# Mutating an antibody Fv against archaeal ribonuclease P protein component 1

A lysine sits in a loop of archaeal ribonuclease P protein component 1, and in the starting model it met acidic side chains from both chains of an antibody Fv. That protein was the target here, and the Fv was the binder. All structures were generated by computer, and all effects on binding were predicted from them rather than measured.

Target sequence: MNPYLTDVIGTSVKIIKHSDSTIVGLEGRVVDERKNILTIETTRGERIVPKTSGILLIGDQEVILERMRLRPEDKMKKTRRKGRR

Starting Fv: VH: QVQLVQSGAEVKKPGASVKVSCKVSGYNFDDLSVHWVRQAPGKGLEWMGGFDSVRDKMIYAQKFQGRVTMTEDTSTDTAYMELSSLRSEDTAVYYCATEDIVSDSLSHFDPWGQGTLVTVSS VL: QSVVTQPPSVSAAPGQKVTISCSGSSSNIGYLKVSWYQQLPGTAPKLLIYDDNKRASGIPDRFSGSKSGTSATLGITGLQTGDEADYYCGTDDFILDEFVFGGGTKLTVL

This is the structural model for those sequences.
Amino acid sequence: MNPYLTDVIGTSVKIIKHSDSTIVGLEGRVVDERKNILTIETTRGERIVPKTSGILLIGDQEVILERMRLRPEDKMKKTRRKGRR
Amino acid sequence: QVQLVQSGAEVKKPGASVKVSCKVSGYNFDDLSVHWVRQAPGKGLEWMGGFDSVRDKMIYAQKFQGRVTMTEDTSTDTAYMELSSLRSEDTAVYYCATEDIVSDSLSHFDPWGQGTLVTVSS
Amino acid sequence: QSVVTQPPSVSAAPGQKVTISCSGSSSNIGYLKVSWYQQLPGTAPKLLIYDDNKRASGIPDRFSGSKSGTSATLGITGLQTGDEADYYCGTDDFILDEFVFGGGTKLTVL
Repeated sequence: MNPYLTDVIGTSVKIIKHSDSTIVGLEGRVVDERKNILTIETTRGERIVPKTSGILLIGDQEVILERMRLRPEDKMKKTRRKGRR
Repeated sequence: QVQLVQSGAEVKKPGASVKVSCKVSGYNFDDLSVHWVRQAPGKGLEWMGGFDSVRDKMIYAQKFQGRVTMTEDTSTDTAYMELSSLRSEDTAVYYCATEDIVSDSLSHFDPWGQGTLVTVSS
Repeated sequence: QSVVTQPPSVSAAPGQKVTISCSGSSSNIGYLKVSWYQQLPGTAPKLLIYDDNKRASGIPDRFSGSKSGTSATLGITGLQTGDEADYYCGTDDFILDEFVFGGGTKLTVL
């Protein structure tokens, strides 16, 4: 999957790096994604993770959290034609 | 060179609705999120809502939820904001403004429309 | 009361330096980027600073931005009478799920 082109809701993830050290190592399932946050369900409850400087692991794929706030031009064109009419 | 040109001033009675237009030119409309910001006389800027490209839907400030509708016509590159059940407190200048969503940019507005004065009076 | 706060006014003489503060929280300024806007009397706002500290196109380098913790600062050096305006900071807030502006600061050049 390409986490920069589609949302990651329903995936199992781990935070490898984050500017908030209390979030590093957080592991769970993504239950919501917004412009600036992921919401991750863990064994201890839901946690809000800001998409700041950090790295998310999905399987073996490392994902730059801050880049998940941007939408590539190709995704935007397809989504706009479909969703904004 | 991006330009945002808004519809002209409006005078409305309490209880009516107003629909303000914002035509975008000089840039690819699909690469922008249009937001609406108002400013009452002598007051500060107040964000009303805008298009959220991550969720692919309009997001409205809680204060206006239920009274505001924001739409777009991609065939004319025009955004619209409609505010219903108008009160005297809704007298303000209404601005459209754009956020570039395909570049390395984060939650800032450039450029802005010229503003549309909406006066609500009996 | 605004989620992000600014002083209501500041003043300084021509040629002087002034700073304008913008105080928020971890749900906005602490994790997210700040932008600054100038509004000259009778005109639409104009972007000055984005991404905390980057100048918009055509903005002179006497305008600067910085951020520390949950507070952001706009700096203006070499004040000119043409700088008299209202100045606003703005940022997303991920708890409110809204964009928020500060209350604005009126700059007077004496």

Numbering runs sequentially along each chain, with no antibody scheme. Binder residues are marked heavy or light, and all others belong to the target, including that lysine, Lys35. In each round, a script mutated the baseline, meaning the best design so far.

## Round 1

Phenylalanine in place of heavy Glu99, valine in place of heavy Leu106 and asparagine in place of light Tyr31 greatly reduced predicted binding. The glutamate had formed a salt bridge with target Lys35, the leucine had rested against Arg69, and the tyrosine had hydrogen-bonded to Asp20 while covering Pro50 and Thr52. The variant could not be placed reliably, so its contacts were unknown.

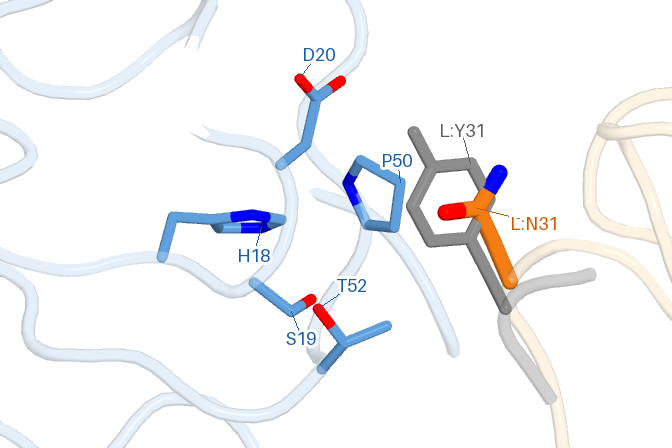
Asparagine (orange) in place of light Tyr31 (gray), with target Asp20, Pro50 and Thr52 in blue. These views use one predicted model apiece and draw its polar contacts as dashes; the text follows the consensus of the predictions, so the two can differ.

## Round 2

With lysine in place of heavy Asp31 and tryptophan in place of light Phe94, the design underperformed in silico. The lysine removed a like-charge pairing with target Glu73 but only grazed that residue. The tryptophan met Ile37, Ile48 and Pro50, just as phenylalanine had. The larger ring may have fitted this hydrophobic patch less well, though the contacts gave no clear explanation.

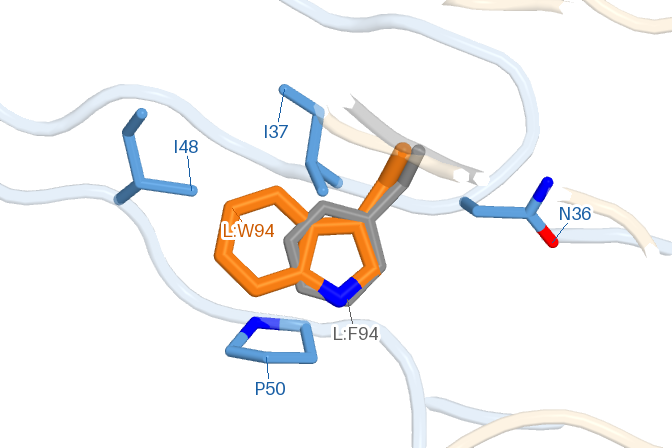
Tryptophan in place of light Phe94, with target Ile37, Ile48 and Pro50.

## Round 3

Aspartate in place of heavy Leu32, with lysine in place of heavy Val102, was predicted to be roughly neutral, and the baseline stayed. A backbone hydrogen bond to target Arg80 disappeared, as did the packing of heavy Asp30 there. The lysine also gave up most of the valine's contact with Glu73 and Met76. These contacts may therefore have contributed little.

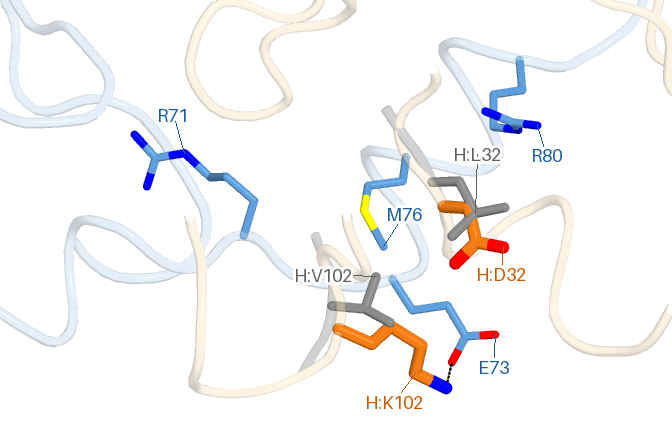
Lysine in place of heavy Val102 and aspartate in place of heavy Leu32, with target Glu73, Met76 and Arg80.

## Round 4

A variant with valine in place of heavy Ile101 and serine in place of light Leu32 came out far behind in the prediction. The isoleucine had lain against target Met76, and the leucine against Asn36. Shortening both side chains plausibly loosened the fit, but the model offered no dependable arrangement in which to check this.

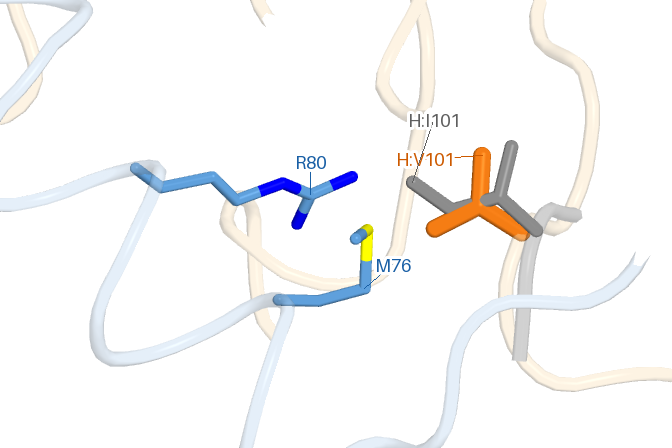
Valine in place of heavy Ile101, overlaid on the baseline pose, with target Met76 and Arg80.

## Round 5

Predicted binding was reduced by glutamate in place of heavy Arg55 together with threonine in place of heavy Ser103. The arginine had packed against target Arg34 despite their shared positive charge. Glutamate kept the packing but formed no salt bridge, a reminder that opposite charges also need suitable geometry. Threonine, like serine, only brushed Leu70. The contacts left the decline unexplained.

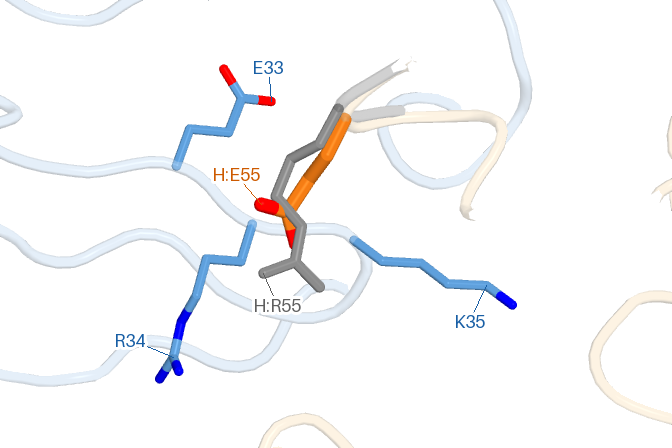
Glutamate in place of heavy Arg55, with target Glu33, Arg34 and Lys35.

## Round 6

Tryptophan in place of heavy Phe29 and isoleucine in place of heavy Glu99 made the Fv much less likely to bind, by the model. The first mutation traded a backbone hydrogen bond to target Arg80 for packing against Arg81. The second removed a salt bridge to Lys35, which also lost its hydrogen bond from heavy Ser107. Depriving a charged group of polar partners at an interface is generally costly, and probably was here.

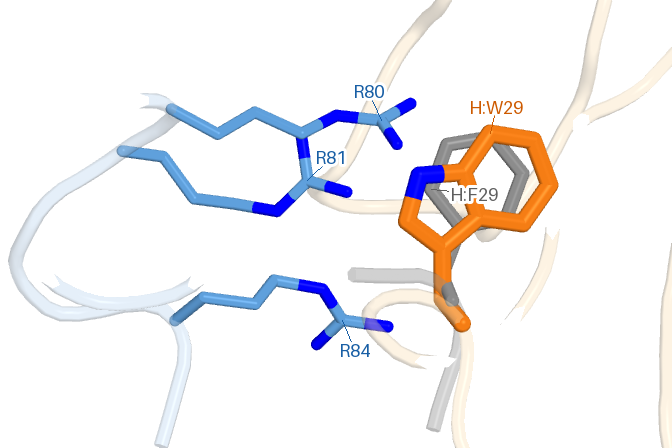
Tryptophan in place of heavy Phe29, with target Arg80, Arg81 and Arg84.

## Round 7

The pairing of glutamate in place of heavy Val102 with lysine in place of light Tyr31 was predicted to be strongly deleterious. The lysine made a salt bridge with target Asp20 and still met Pro50, but lost Thr52, while the glutamate left Glu73 and Met76. The Fv shifted, gaining some contacts but losing others at Lys35 and Asn36. The new salt bridge apparently could not offset that rearrangement.

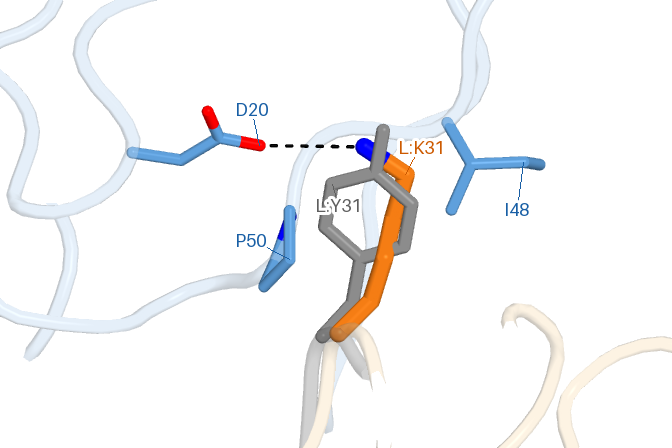
Lysine in place of light Tyr31, with the old binder overlaid on the new pose beside target Asp20, Ile48 and Pro50.

## Round 8

Isoleucine in place of heavy Val54 and glutamine in place of heavy Asp104 improved predicted binding, and the variant became the baseline. The valine had touched target Lys35 and Arg71, and isoleucine, one carbon larger, also reached Arg34 and Arg69. Lysine and arginine carry their charges on long hydrocarbon stems, which make good partners for an aliphatic side chain. Heavy position 104 hardly met Leu70 before or after, so the isoleucine seemed the likelier contributor, although it was not tested alone.

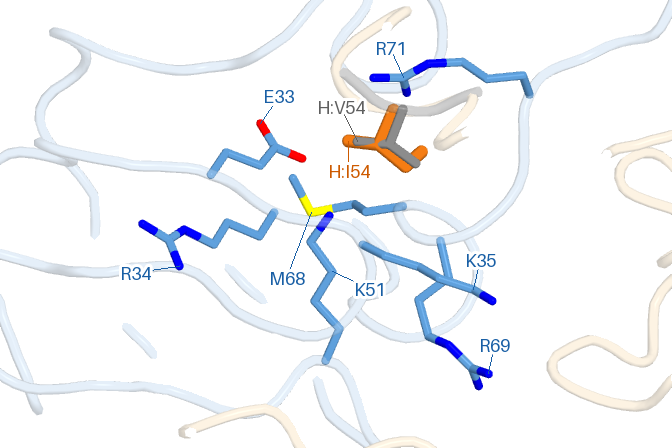
Isoleucine in place of heavy Val54, with target Arg34, Lys35, Arg69 and Arg71.

## Round 9

Carrying phenylalanine in place of heavy Asp31, glutamine in place of heavy Arg55 and tyrosine in place of heavy Ser103, the next variant underperformed in silico. The phenylalanine packed against target Glu73, the tyrosine hydrogen-bonded to it, and the glutamine stayed on Arg34 without the charge conflict. Backbone hydrogen bonds to Arg71 appeared as well. These favorable-looking contacts did not account for the result.

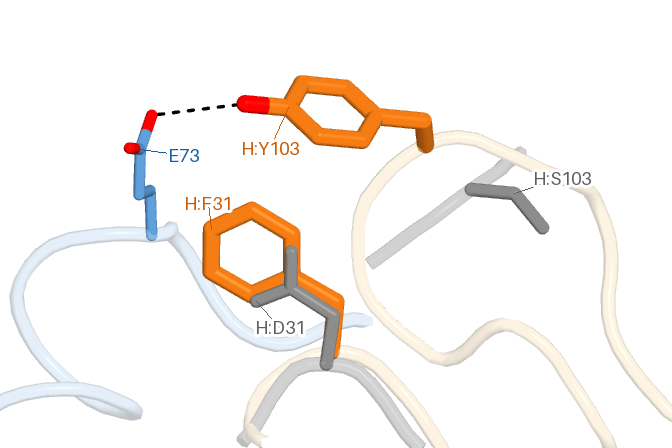
Phenylalanine in place of heavy Asp31 and tyrosine in place of heavy Ser103, with target Glu73.

## Round 10

Glutamate in place of heavy Leu32, proline in place of heavy Leu106 and glycine in place of heavy Ser107 came out ahead in the prediction, and all were carried forward. Hydrogen bonds from heavy position 32 to target Arg80 and from heavy position 107 to Lys35 were lost. Proline kept the leucine's contact with Arg69 and Leu70, though not with Lys35.

The gains lay elsewhere: heavy Ile54 reached Glu33, and the backbone of heavy Ile101 hydrogen-bonded to that of Arg71. Proline restricts a backbone and glycine permits unusual turns, so together they may have favored a better-fitting CDR-H3 loop.

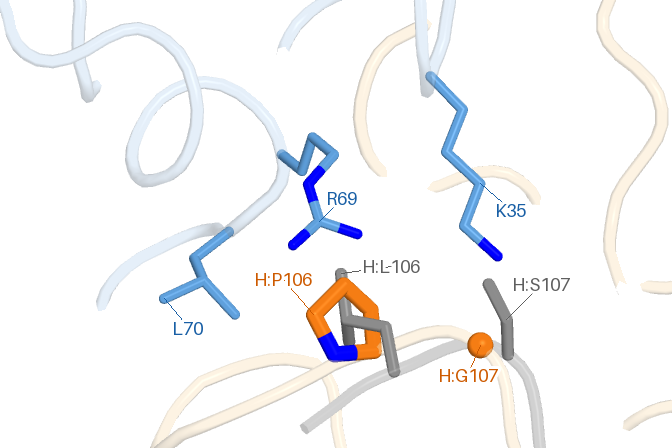
Proline in place of heavy Leu106 and glycine in place of heavy Ser107, with target Lys35, Arg69 and Leu70.

## Round 11

With proline in place of heavy Ser53 and lysine in place of heavy Ile101, the design outperformed the baseline in silico and replaced it. Proline settled against target Arg71, which serine had only skimmed. Lysine lost the packing against Met76 but kept the backbone bond to Arg71.

The Fv also moved, so that heavy Asp52 met Lys35 and hydrogen-bonded to its backbone, light Asp92 packed against Asn36, and heavy Asp31 escaped the like charge of Glu73. The benefit may have come from this reseating as a whole.

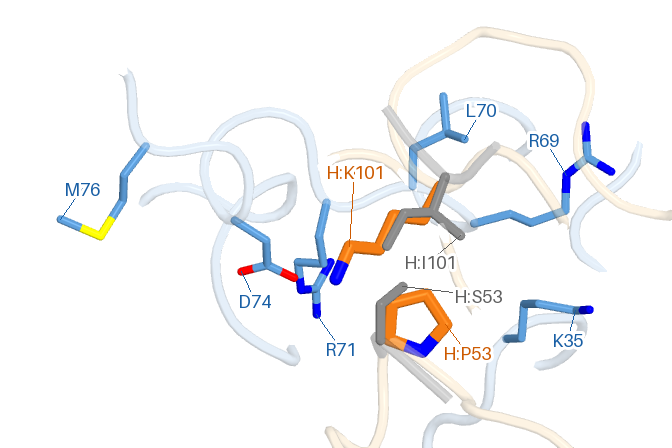
Lysine in place of heavy Ile101 and proline in place of heavy Ser53, with target Lys35, Arg71 and Met76.

## Round 12

Predicted binding was sharply reduced with arginine in place of heavy Ile54 and methionine in place of heavy Val102. The arginine formed a salt bridge with target Glu33 and hydrogen bonds to the backbone of Pro3, Tyr4, Thr6 and Met68, but it left Arg71 and approached the positive Lys51. Methionine extended the valine's Pro72 contact to Arg71 and Glu73. As the pose changed, light Asp92 lost its hydrogen bond to Asn36. That loss and the charge repulsion may have outweighed the additions.

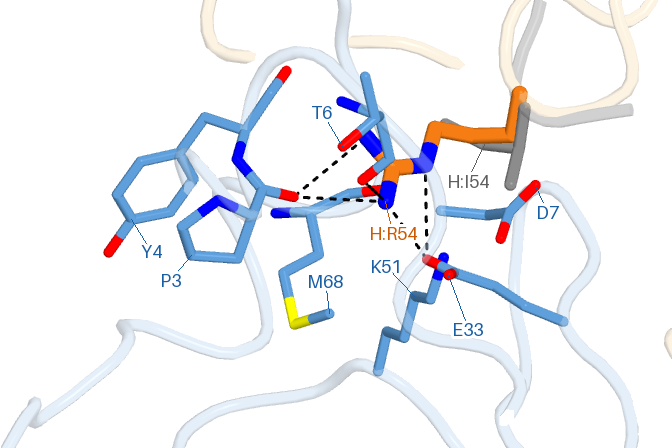
Arginine in place of heavy Ile54, with target Pro3, Tyr4, Thr6, Glu33, Lys51 and Met68.

## Round 13

Alanine in place of heavy Ile54, valine in place of heavy Gln104 and tryptophan in place of light Tyr31 left the design far behind in the prediction. Isoleucine had spanned target Glu33, Arg34, Lys35, Arg69 and Arg71, whereas alanine, in a shifted pose, reached only Arg34. Tryptophan added packing against Ser19 and Thr52 but lacked the hydrogen bond to Asp20. Either loss could have mattered, while the valine remained at the fringe of Leu70.

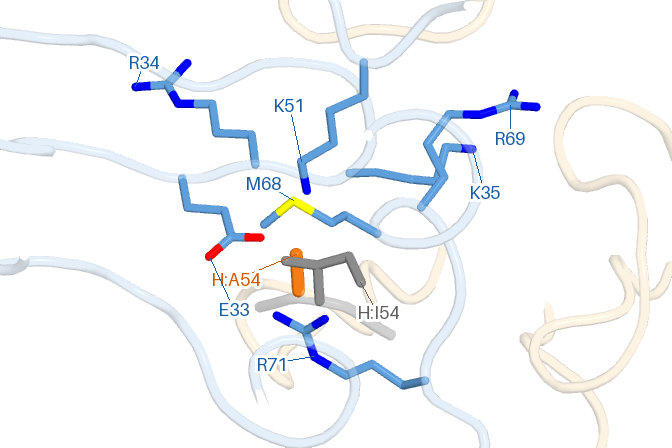
Alanine in place of heavy Ile54, with target Glu33, Arg34, Lys35, Arg69 and Arg71.

## Round 14

By the model, tyrosine in place of heavy Asp30 and proline in place of heavy Asp52 made binding much less likely. Heavy position 30 went from no stable contact to a glancing one with target Glu73. Proline abandoned the aspartate's hold on Lys35, and the Fv shifted, losing contacts with Asn36, Arg69 and Pro72. The proline therefore seemed the more probable cause.

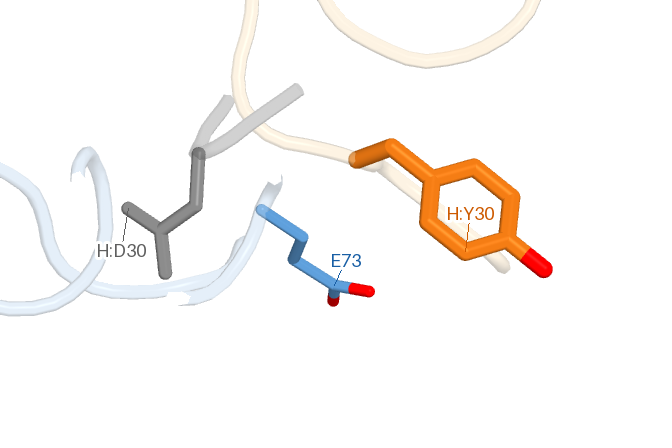
Tyrosine in place of heavy Asp30, with the old binder overlaid on the new pose beside target Glu73.

## Round 15

A design with lysine in place of heavy Asp31 and phenylalanine in place of heavy Ile54 underperformed badly in silico. In this baseline the aspartate had a salt bridge with target Lys75, which lysine exchanged for packing against Glu73. Phenylalanine kept the isoleucine's partners except Glu33, but the pose moved and heavy Asp52 came away from Lys35. The rigid ring may have been too bulky for this spot.

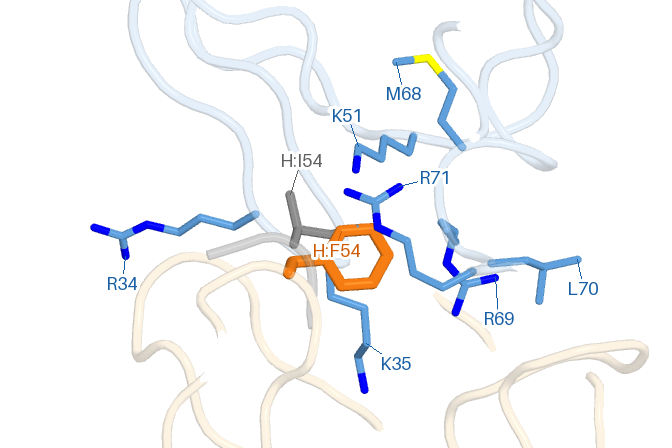
Phenylalanine in place of heavy Ile54, with target Arg34, Lys35, Arg69 and Arg71.

## Round 16

Together, arginine in place of heavy Gly26, valine in place of heavy Pro53 and serine in place of light Asp92 were predicted to be highly deleterious. No trustworthy pose emerged. The glycine had made no lasting contact, but the proline had lain against target Arg71, and the aspartate had bonded to both Lys35 and Asn36. Being uncharged, serine could not have replaced the salt bridge to the lysine.

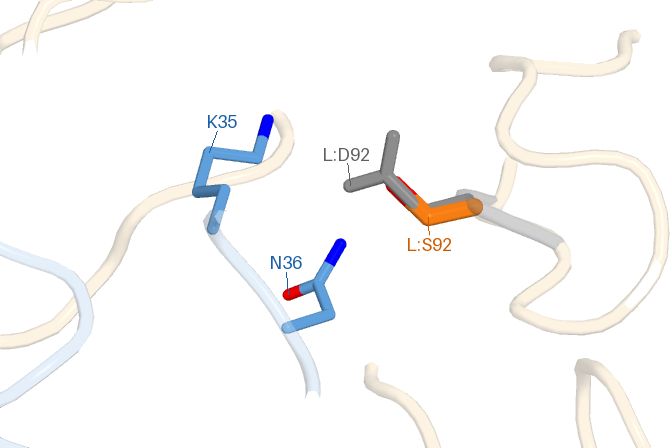
Serine in place of light Asp92, overlaid on the baseline pose, with target Lys35 and Asn36.

## Round 17

Phenylalanine in place of light Tyr31 and alanine in place of light Asp92 reduced predicted binding by a wide margin. Phenylalanine preserved the ring's packing and gained a backbone hydrogen bond to target Thr52, but had no hydroxyl to offer Asp20. Alanine lost the salt bridge to Lys35 and the hydrogen bond to Asn36, and heavy Val102 slipped off Pro72. Packing alone apparently could not stand in for the missing polar groups.

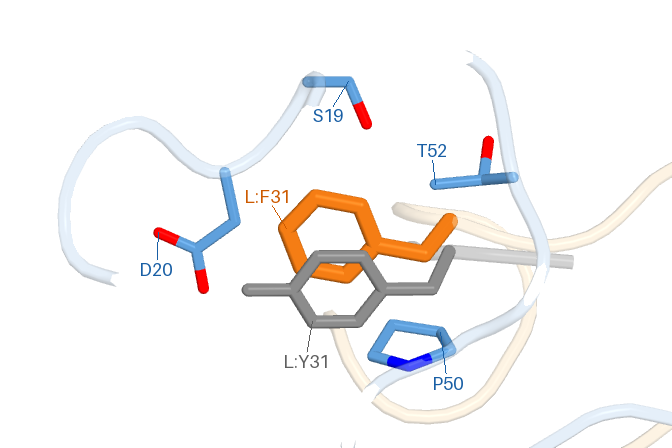
Phenylalanine in place of light Tyr31, with target Asp20, Pro50 and Thr52.

## Round 18

Given tyrosine in place of heavy Asp52 and arginine in place of light Leu32, the Fv came out far behind in the prediction. The original residues had contacted target Lys35 and Asn36, respectively. Larger side chains and a more positive net charge may have suited this loop poorly, but the variant's placement was too uncertain to tell.

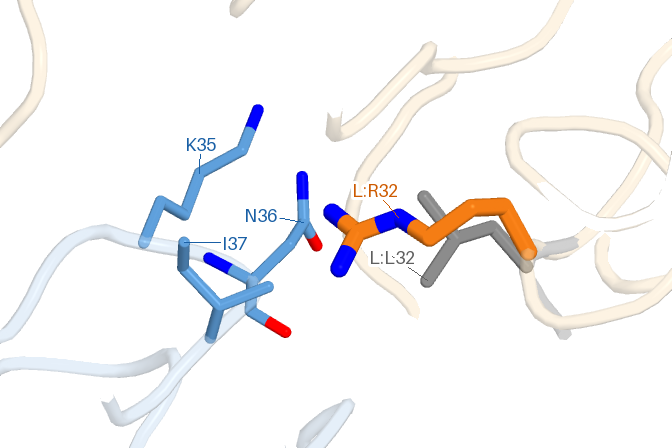
Arginine in place of light Leu32, overlaid on the baseline pose, with target Lys35, Asn36 and Ile37.

## The resulting design

The best design was the one from round 11, which far outperformed the start in silico. It carried heavy Glu32, Pro53, Ile54, Lys101, Gln104, Pro106 and Gly107 with an unchanged light chain, and its interface was modelled with confidence.

Final Fv: VH: QVQLVQSGAEVKKPGASVKVSCKVSGYNFDDESVHWVRQAPGKGLEWMGGFDPIRDKMIYAQKFQGRVTMTEDTSTDTAYMELSSLRSEDTAVYYCATEDKVSQSPGHFDPWGQGTLVTVSS VL: QSVVTQPPSVSAAPGQKVTISCSGSSSNIGYLKVSWYQQLPGTAPKLLIYDDNKRASGIPDRFSGSKSGTSATLGITGLQTGDEADYYCGTDDFILDEFVFGGGTKLTVL

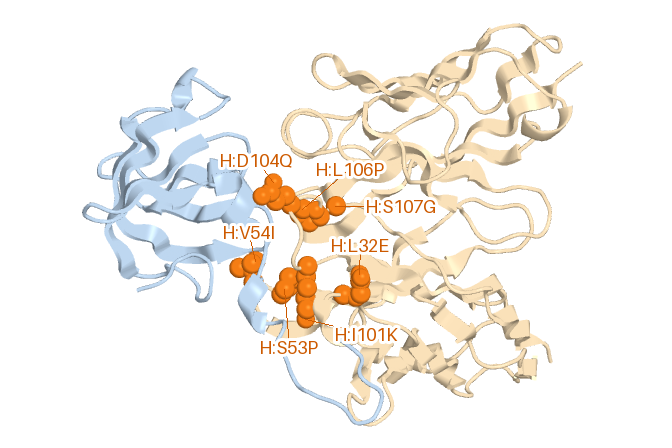
The whole final complex, with the target in pale blue, the binder in pale orange and side chains that differ from the start as orange spheres.

## What the predictions favored

The predictions favored acidic side chains around target Lys35: heavy Glu99 and light Asp92 for its charge, and heavy Asp52 for its backbone. Every variant that replaced one of these fell far behind, though always alongside other mutations. Further salt bridges joined heavy Asp31 to Lys75, light Asp97 to Arg34 and light Lys33 to Glu66.

Among the stems of the target's basic residues, the preferred design had a medium, branched aliphatic side chain, heavy Ile54. Compact prolines at heavy positions 53 and 106 lay along the stretch from Arg69 to Arg71, and heavy position 101 supplied a backbone hydrogen bond. On the light chain, the model favored Tyr31, with its ring on target Pro50 and a hydrogen bond to Asp20. It also kept light Leu32 against Asn36 and light Phe94 on the hydrophobic patch of Ile37, Ile48 and Pro50.

The predictions argued against removing the acids near Lys35, replacing light Tyr31, or putting a tiny, aromatic or positive side chain at heavy position 54. They also gave reason to distrust a mutation merely for adding contacts or relieving a like-charge pair, since several such variants lost ground, most severely when the contacts around Lys35 and Asn36 were disturbed.